# Mutations in a minibinder against a Nocardia NTF2 family protein

The target was a nuclear transport factor 2 (NTF2) family protein from Nocardia, or possibly one domain of it. Its site combined an arginine-rich surface, a small hydrophobic patch and a tail rich in proline and threonine.

Target sequence: MSEPERTRHLYADLQHFYAAQMRLLDDGFAEEWAATFEPDGSLVQSHRSSARKGRADIADGLRRTVERLRASGTVRRHWIGNITIENDSAAADVIHTRYYALIVESDGEQAPRVHLSADIRDQLVPDRHTWLVRERTITHDPVPTTTPGK

Starting binder, 66 residues: SAILQAILNADDDSDDPILYFVKKYIRQYLKDNPGKDGDGEAELIYYVSEYLKYYSPSLYKKFIKE

A model of the two together, with the target as the first chain:
Amino acid sequence: MSEPERTRHLYADLQHFYAAQMRLLDDGFAEEWAATFEPDGSLVQSHRSSARKGRADIADGLRRTVERLRASGTVRRHWIGNITIENDSAAADVIHTRYYALIVESDGEQAPRVHLSADIRDQLVPDRHTWLVRERTITHDPVPTTTPGK
Amino acid sequence: SAILQAILNADDDSDDPILYFVKKYIRQYLKDNPGKDGDGEAELIYYVSEYLKYYSPSLYKKFIKE
Repeated sequence: MSEPERTRHLYADLQHFYAAQMRLLDDGFAEEWAATFEPDGSLVQSHRSSARKGRADIADGLRRTVERLRASGTVRRHWIGNITIENDSAAADVIHTRYYALIVESDGEQAPRVHLSADIRDQLVPDRHTWLVRERTITHDPVPTTTPGK
Repeated sequence: SAILQAILNADDDSDDPILYFVKKYIRQYLKDNPGKDGDGEAELIYYVSEYLKYYSPSLYKKFIKE
């Protein structure tokens, strides 16, 4: 298999991995979501001073979000795209990816809106027939500092 | 106030830098306005409420509209 052909197969499999992973996130399956990370995996976010480390901490973060969204009747969906494989000549098995995310929210009171925008980098490790996230780094685009008309 | 303390004590969720910004705004306002109660606190609550109402209705409903 040529290197370009291997890259196309890998890219298709990664797209399915991410689609399934984002479905777990959006459906609020916090433990199943966290299980897509390595047991000691990390979730790094630009607005936090420290990473979430380990599946328990990662699941707890999503569980708190799900509780808030459910109480407010808010539907949230992660739309990702522009996925690239960013591998260098380092470890053969670790896959480095970069992609953009738009978080869209709907609550039935306002039109669906883009709530947040982010640039995301992952380190993925093979596990059986899929991957686990070793580290996810999320750089959120700037949020507003004022309200309209203020 | 109970509203401001509830916001300041909330743990940031993994996907919402808006809460993080609001907590920073509250802390900075209180640092810049030591000893102010009443009108100053009401002004702060008003700005936080309008910000959340516009940029995160779910946080607004959680902390303000109860």

The binder initially placed an acidic loop near target Arg64 and Arg68. Its helix 2 met the patch around target Leu116 and Val143, helix 3 lay along the tail, and helix 4 reached target Arg68 and Ser72. All structures and outcomes here were computed, and experiments might show something different.

## Trial 1: R27K, Y47W, K62Y

Binder Arg27 (helix 2) and Tyr47 (helix 3) had no steady contacts, while Lys62 (helix 4) lay against target Arg68. With these mutations built in, the target was predicted to find the binder a tighter partner, and all three were kept.

Trp47 reached target Thr147, and Tyr62 covered target Arg68 and Ala71; Lys27 stayed off the interface. The added ring surface probably improved packing, although neither ring was tested alone.

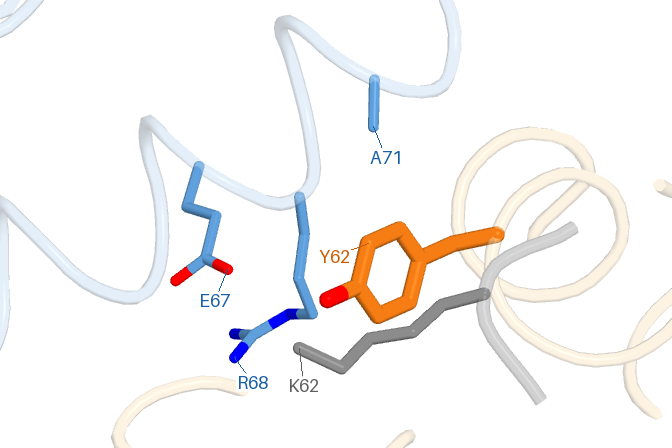
K62Y is shown with the old side chain in gray, the new one in orange, and target Glu67, Arg68 and Ala71 in blue. In every panel, a dashed line is a polar contact in that particular model; some don't hold up in repeat predictions, and the text doesn't count them.

## Trial 2: D13L, Y20E, L59V

Binder Asp13, in the acidic loop, formed a salt bridge with target Arg48. Tyr20 (helix 2) touched and hydrogen-bonded to target His47, and Leu59 (helix 4) grazed target Arg68. What the mutations produced was weaker predicted binding than in the best design so far, and they were dropped.

Leu13 and Val59 settled against target Arg68, while Glu20 stayed on target His47 without the hydrogen bond. Losing the charge pair at position 13 may have outweighed the new packing.

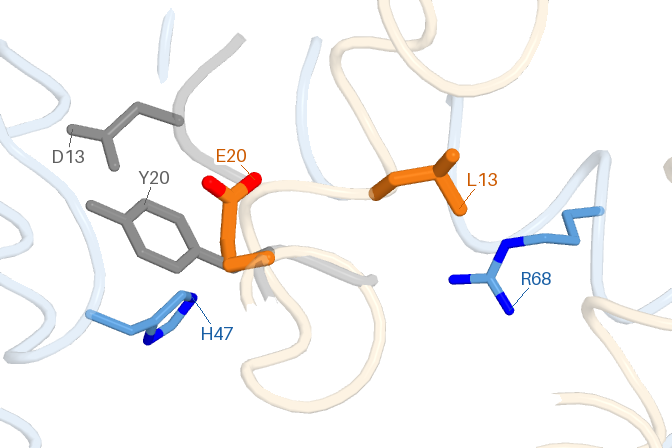
D13L and Y20E are shown near target His47 and Arg68, with the old binder laid onto the new pose.

## Trial 3: D13I, Y20A, Y62N

Binder Asp13, Tyr20 and Tyr62 contacted target Arg48, His47 and the Arg68–Ala71 surface, respectively. Their joint replacement was modeled and appeared to impair binding, so it was not kept.

Ile13 moved to target Arg52 and Gly61, and Ala20 only brushed target His47. Asn62 hydrogen-bonded to the backbone of target Arg68 but did not reach Ala71. The lost acid and reduced helix 4 packing were plausible causes.

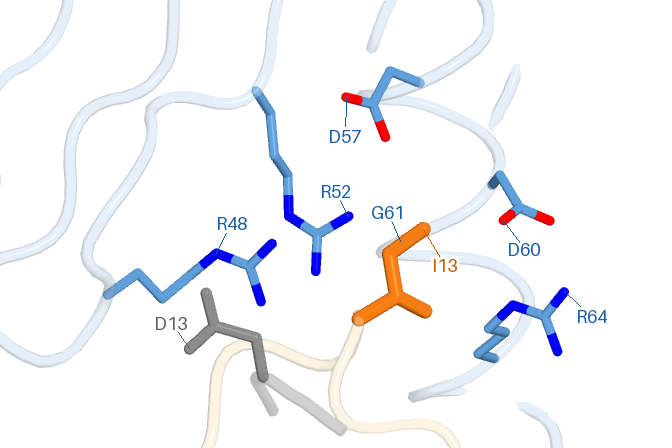
D13I is shown near target Arg48, Arg52 and Gly61, with the old binder laid onto the new pose.

## Trial 4: D13Q, F21D, Y54A

Binder Asp13 paired with target Arg48, Phe21 (helix 2) covered target Val143 and Thr145, and Tyr54 (helix 3) contacted target Arg113 and Pro148. In the model, the mutations left the binder worse at binding, and they were discarded.

Gln13 made backbone hydrogen bonds but no salt bridge, and Ala54 kept only the backbone bond to target Arg113. Asp21 scarcely reached target Val143 and Pro144, a nonpolar surface that probably suited a carboxylate poorly.

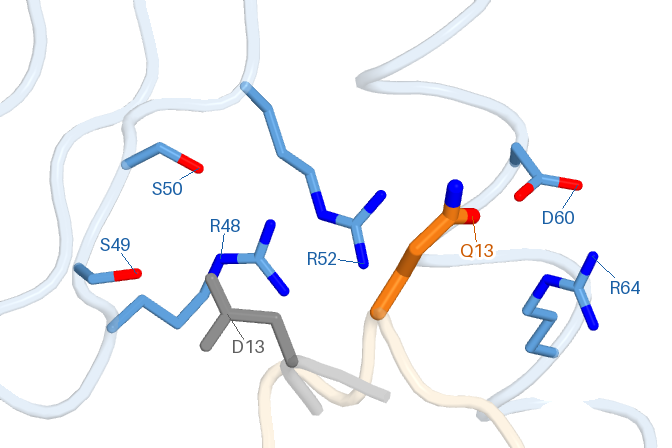
D13Q is shown with target Arg48, Ser49 and Arg52.

## Trial 5: D15G, E50L, Y54F

Binder Asp15, in the loop, formed salt bridges with target Arg48 and Arg52. In helix 3, Glu50 grazed target Thr147 and Tyr54 rested on target Pro148. Predicted affinity was compromised, and the set was dropped.

Leu50 packed against target Thr147, and Phe54 preserved the tyrosine's contacts. Gly15 lost both salt bridges and the backbone bonds to target Q45 and His47, which suggested a poorly anchored loop.

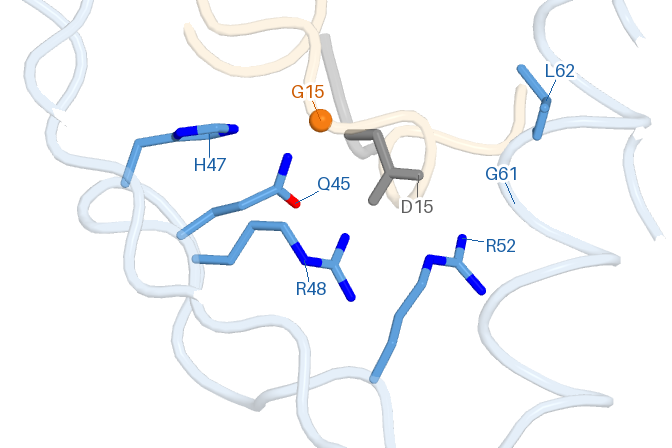
D15G is shown with target Gln45, His47, Arg48 and Arg52.

## Trial 6: P17N, Y51F, L59I, F63L

Binder Pro17 (helix 2) nestled among target His47, Leu116, His140 and Val143. Tyr51 (helix 3) hydrogen-bonded to the backbone of target Pro144, while Leu59 and Phe63 (helix 4) bordered target Arg68. The target was predicted to find this variant a far looser partner, and it was discarded.

No reliable pose emerged, so new contacts could not be assigned. A polar asparagine in the hydrophobic patch and the missing Tyr51 hydroxyl were both possible causes.

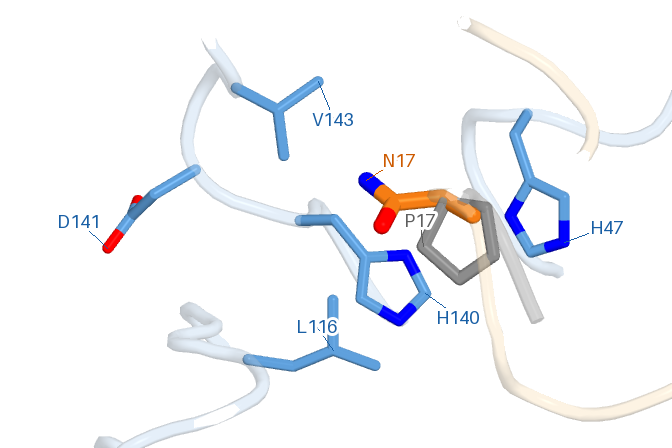
P17N is shown with target His47, Leu116, His140 and Val143.

## Trial 7: P17V, I18S, W47Y, Y62A

Binder Pro17 and Ile18 shared the patch at target Leu116 and Val143. Trp47 touched target Thr147, and Tyr62 touched target Arg68 and Ala71. The mutations produced much weaker predicted binding and were not kept.

The binder's placement was again uncertain. Trimming nonpolar surface in three helices while removing a rigid proline may have left too little to hold it.

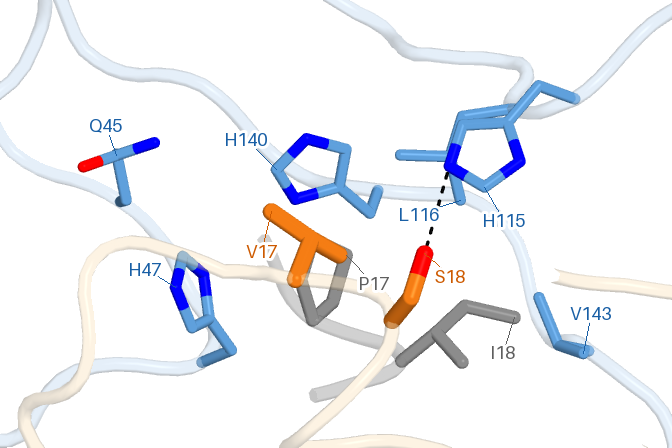
P17V and I18S are shown with target His47, His115, Leu116 and Val143.

## Trial 8: D13Y, D15E, K61T

Binder Asp13 and Asp15 paired with target arginines, and Lys61 (helix 4) paired with target Asp107 and Glu109. When modeled, the mutations appeared to impair binding, and they were dropped.

Tyr13 lay against target Arg64, Glu15 against target Leu43 and Gln45, and Thr61 against target Ser72. None formed a salt bridge, even the still-acidic Glu15, so side-chain length probably mattered alongside charge.

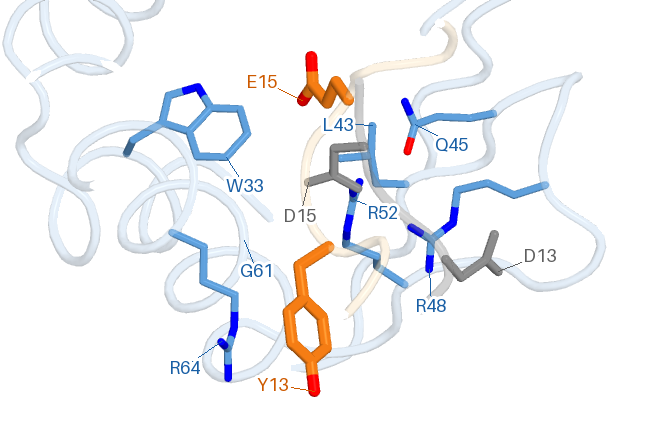
D15E and D13Y are shown with target Leu43, Gln45, Arg48, Arg52 and Arg64.

## Trial 9: S14I, D16R, I18L, F21H

In the binder loop, Ser14 made a backbone hydrogen bond to target His47, and Asp16 engaged target Arg76 and His115. Binder Ile18 and Phe21 both touched target Val143. In the model, the binder became far worse at binding, and the set was discarded.

Ile14 and Arg16 made only glancing contacts. Leu18 retained just target Val143, and His21 just target Thr145. Reversing a charge beside target Arg76 probably compounded the thinner packing.

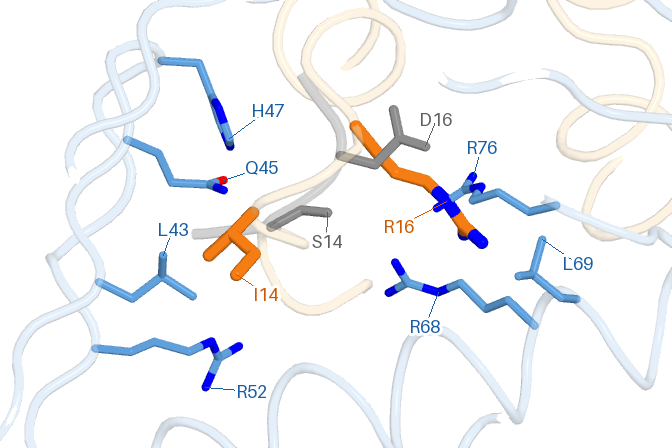
D16R and S14I are shown with target Gln45, His47 and Arg76.

## Trial 10: S14T, F21Y, Y25V, S49I

Binder Ser14 bonded to target His47, and Phe21 covered target Val143 and Thr145. Binder Tyr25 (helix 2) and Ser49 (helix 3) had no lasting contacts. Predicted affinity was improved, and this became the best design so far.

Thr14 and Tyr21 kept their predecessors' contacts, while Val25 and Ile49 made none. The contacts did not explain the gain.

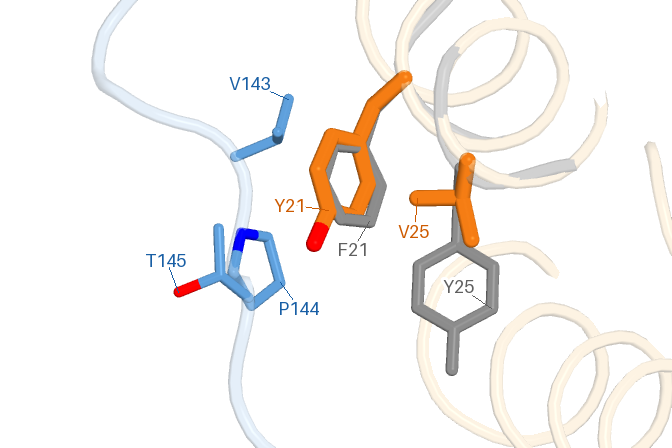
F21Y and Y25V are shown with target Val143, Pro144 and Thr145.

## Trial 11: Y20A, D37S, Y46K

Binder Tyr20 lay against target His47 and Arg48, whereas Asp37 (a loop) and Tyr46 (helix 3) had no steady partners. The target was predicted to find the binder an essentially unchanged partner, and the mutations were not adopted.

Ala20 only brushed target His47, the other two remained free, and binder Asp12 gained a backbone bond to target Arg64. The ring at position 20 seemed dispensable.

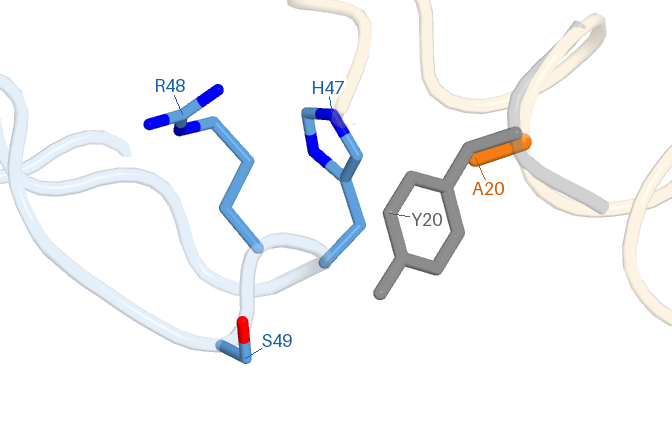
Y20A is shown with target His47, Arg48 and Ser49.

## Trial 12: D13N, P17V, I26L

Binder Asp13 contacted target Arg48, Pro17 occupied the hydrophobic patch, and Ile26 (helix 2) had no steady contact. What these mutations produced was far weaker predicted binding, and they were dropped.

Asn13 and Val17 kept the same partners, and Leu26 gained none. Nearby, binder Asp16 lost its bond to target His115, and Ile18 lost target Val143. These modest changes did not fully explain the drop, but proline's constraint on the backbone or aspartate's charge may have mattered.

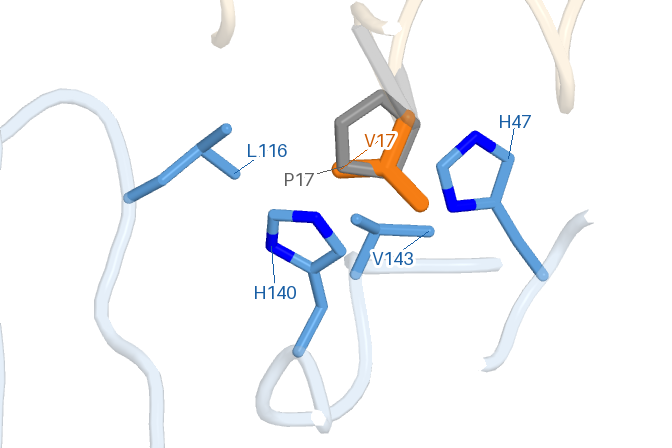
P17V is shown with target His47, Leu116, His140 and Val143.

## Trial 13: Y20A, K36L, Y54K

Binder Tyr20 touched target His47 and Arg48, Tyr54 contacted target Arg113 and Pro148, and Lys36 sat in a loop off the interface. In the model, the mutations left the binder better at binding, and all three were carried forward.

Ala20 packed against target His47, Lys54 kept the backbone bond to target Arg113, and Leu36 stayed free. Binder Tyr21 gained hydrogen bonds to the backbone of target Thr145 and Thr146, while Val25 reached target Pro148 and Tyr55 released it. Because Y20A had appeared in a neutral set, removing the ring at position 54 was a plausible, though unisolated, reason for the tail's new fit.

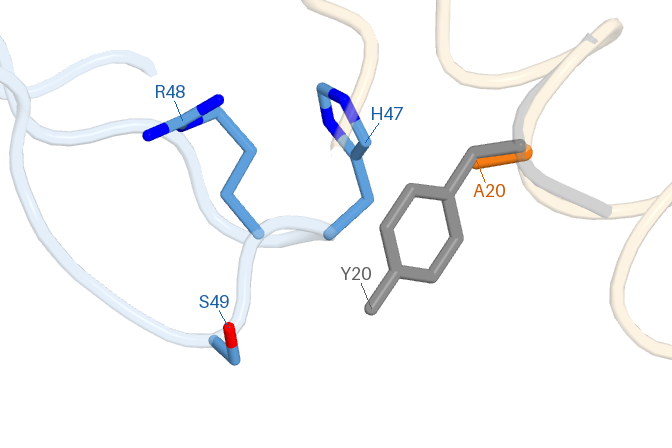
Y20A is shown beside target His47, Arg48 and Ser49.

## Trial 14: D13Q, L19Y, S56Q

Binder Asp13 held target Arg48 and Ser49. Leu19 (helix 2) grazed target Arg68, and Ser56 (a loop) grazed target His115. The modeled affinity was severely compromised, and the set was discarded.

None of the new residues made steady contact. The binder shifted, separating its Asp11 from target Arg64 and Arg68 and breaking Thr14's bond to target His47. The lost acid, together with added bulk at the interface edge, may have dislodged the loop.

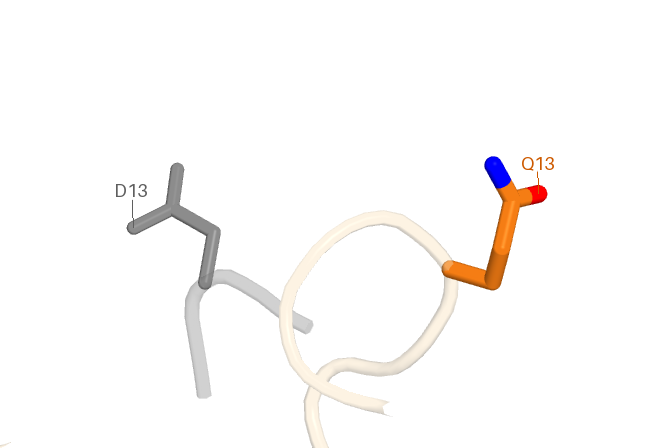
D13Q is shown with the old binder laid onto the new pose and no target residue close enough to draw.

## Trial 15: Y21F, V22I, Y29F, I49S

Binder Tyr21 hydrogen-bonded to target Thr145 and Thr146, and Tyr29 (helix 2) rested on target Pro148. Binder Val22 and Ile49 had no steady contacts. With these mutations, the target was predicted to find the binder a looser partner, and they were not kept.

Both phenylalanines preserved the packing, and binder Ile22 and Ser49 stayed free. Phe21 could not bond to the tail's backbone, a likely cost, although effects within the binder were also possible.

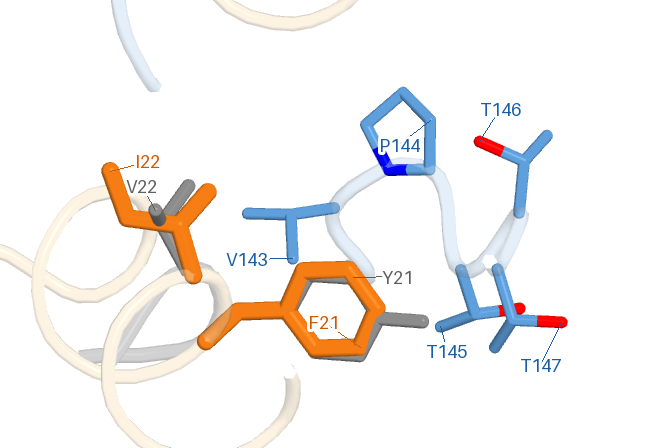
Y21F and V22I are shown with target Val143, Thr145 and Thr146.

## Trial 16: D12Q, Y21W, K65Q

Binder Asp12 (acidic loop) and Lys65 (helix 4) lightly touched target Arg64 and Glu109, respectively, while Tyr21 gripped the tail. The mutations produced roughly unaltered predicted binding, so the best design so far stood.

Gln12 made a backbone bond to target Arg64, and Gln65 had no partner. Trp21 lost target Val143 but still packed against Thr145 and bonded to Thr146, suggesting that another aromatic hydrogen-bond donor could serve.

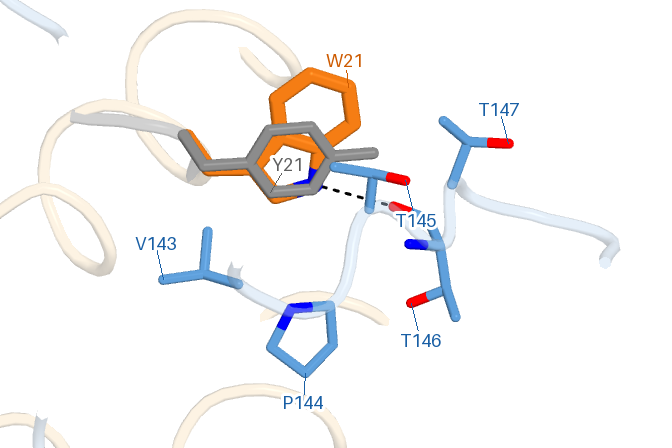
Y21W is shown with target Val143, Thr145 and Thr146.

## Trial 17: T14Y, Y21M, K61H

Binder Thr14 bonded to target His47, Tyr21 bonded to the tail, and Lys61 formed salt bridges with target Asp107 and Glu109. When modeled, the mutations appeared to impair binding greatly, and they were dropped.

Tyr14 added contacts with target Leu43, Arg48 and Arg52, but binder Asp13 lost its packing and backbone bond to target Arg48. Met21 packed without hydrogen bonds, and His61 met target Ala71 and Ser72 without salt bridges. The added contacts apparently could not offset these losses.

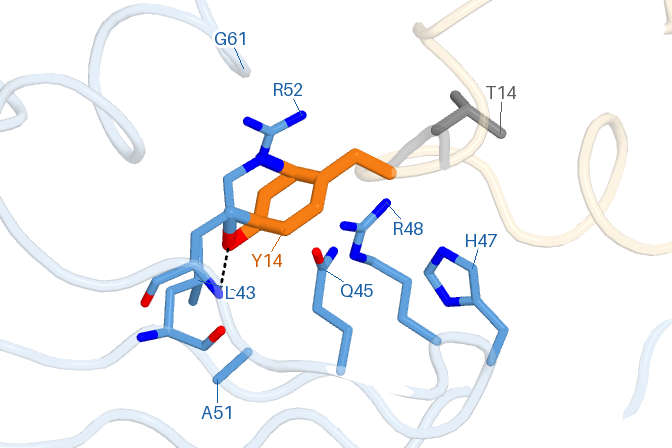
T14Y is shown with target Leu43, His47, Arg48 and Arg52.

## The combined mutations and what the target favored

The best design overall came from trial 13 and was predicted to bind far better than the start, with a confidently modeled interface. It carried S14T, Y20A, F21Y, Y25V, R27K, K36L, Y47W, S49I, Y54K and K62Y.

Final binder: SAILQAILNADDDTDDPILAYVKKVIKQYLKDNPGLDGDGEAELIYWVIEYLKKYSPSLYKYFIKE

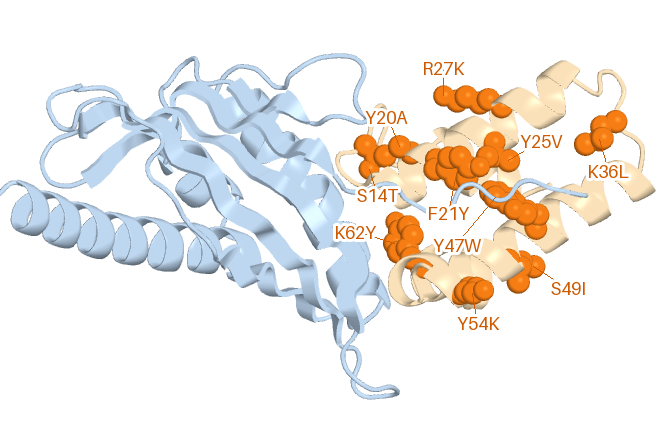
The final complex is shown with the target in pale blue, the binder in pale orange and side chains that differ from the start as orange spheres.

Because mutations always came in groups, preferences at single positions remained inferences. The predictions favored short acidic side chains at binder positions 13, 15 and 16, facing target Arg48, Arg52 and Arg76, with a small serine or threonine at 14. They also favored binder Pro17 and Ile18 on the hydrophobic patch.

Along the target's tail, they favored an aromatic hydrogen-bond donor at binder position 21, supported by Trp47 and Tyr51, while positions 20 and 54 needed no ring. In helix 4, they favored Lys61 opposite target Asp107 and Glu109, and Tyr62 across target Arg68 and Ala71.

The predictions argued against neutralizing, lengthening or reversing the acids at 13, 15 and 16, crowding position 14, replacing Pro17 or Ile18, and giving up the hydrogen bonding at 21 or the positive charge at 61.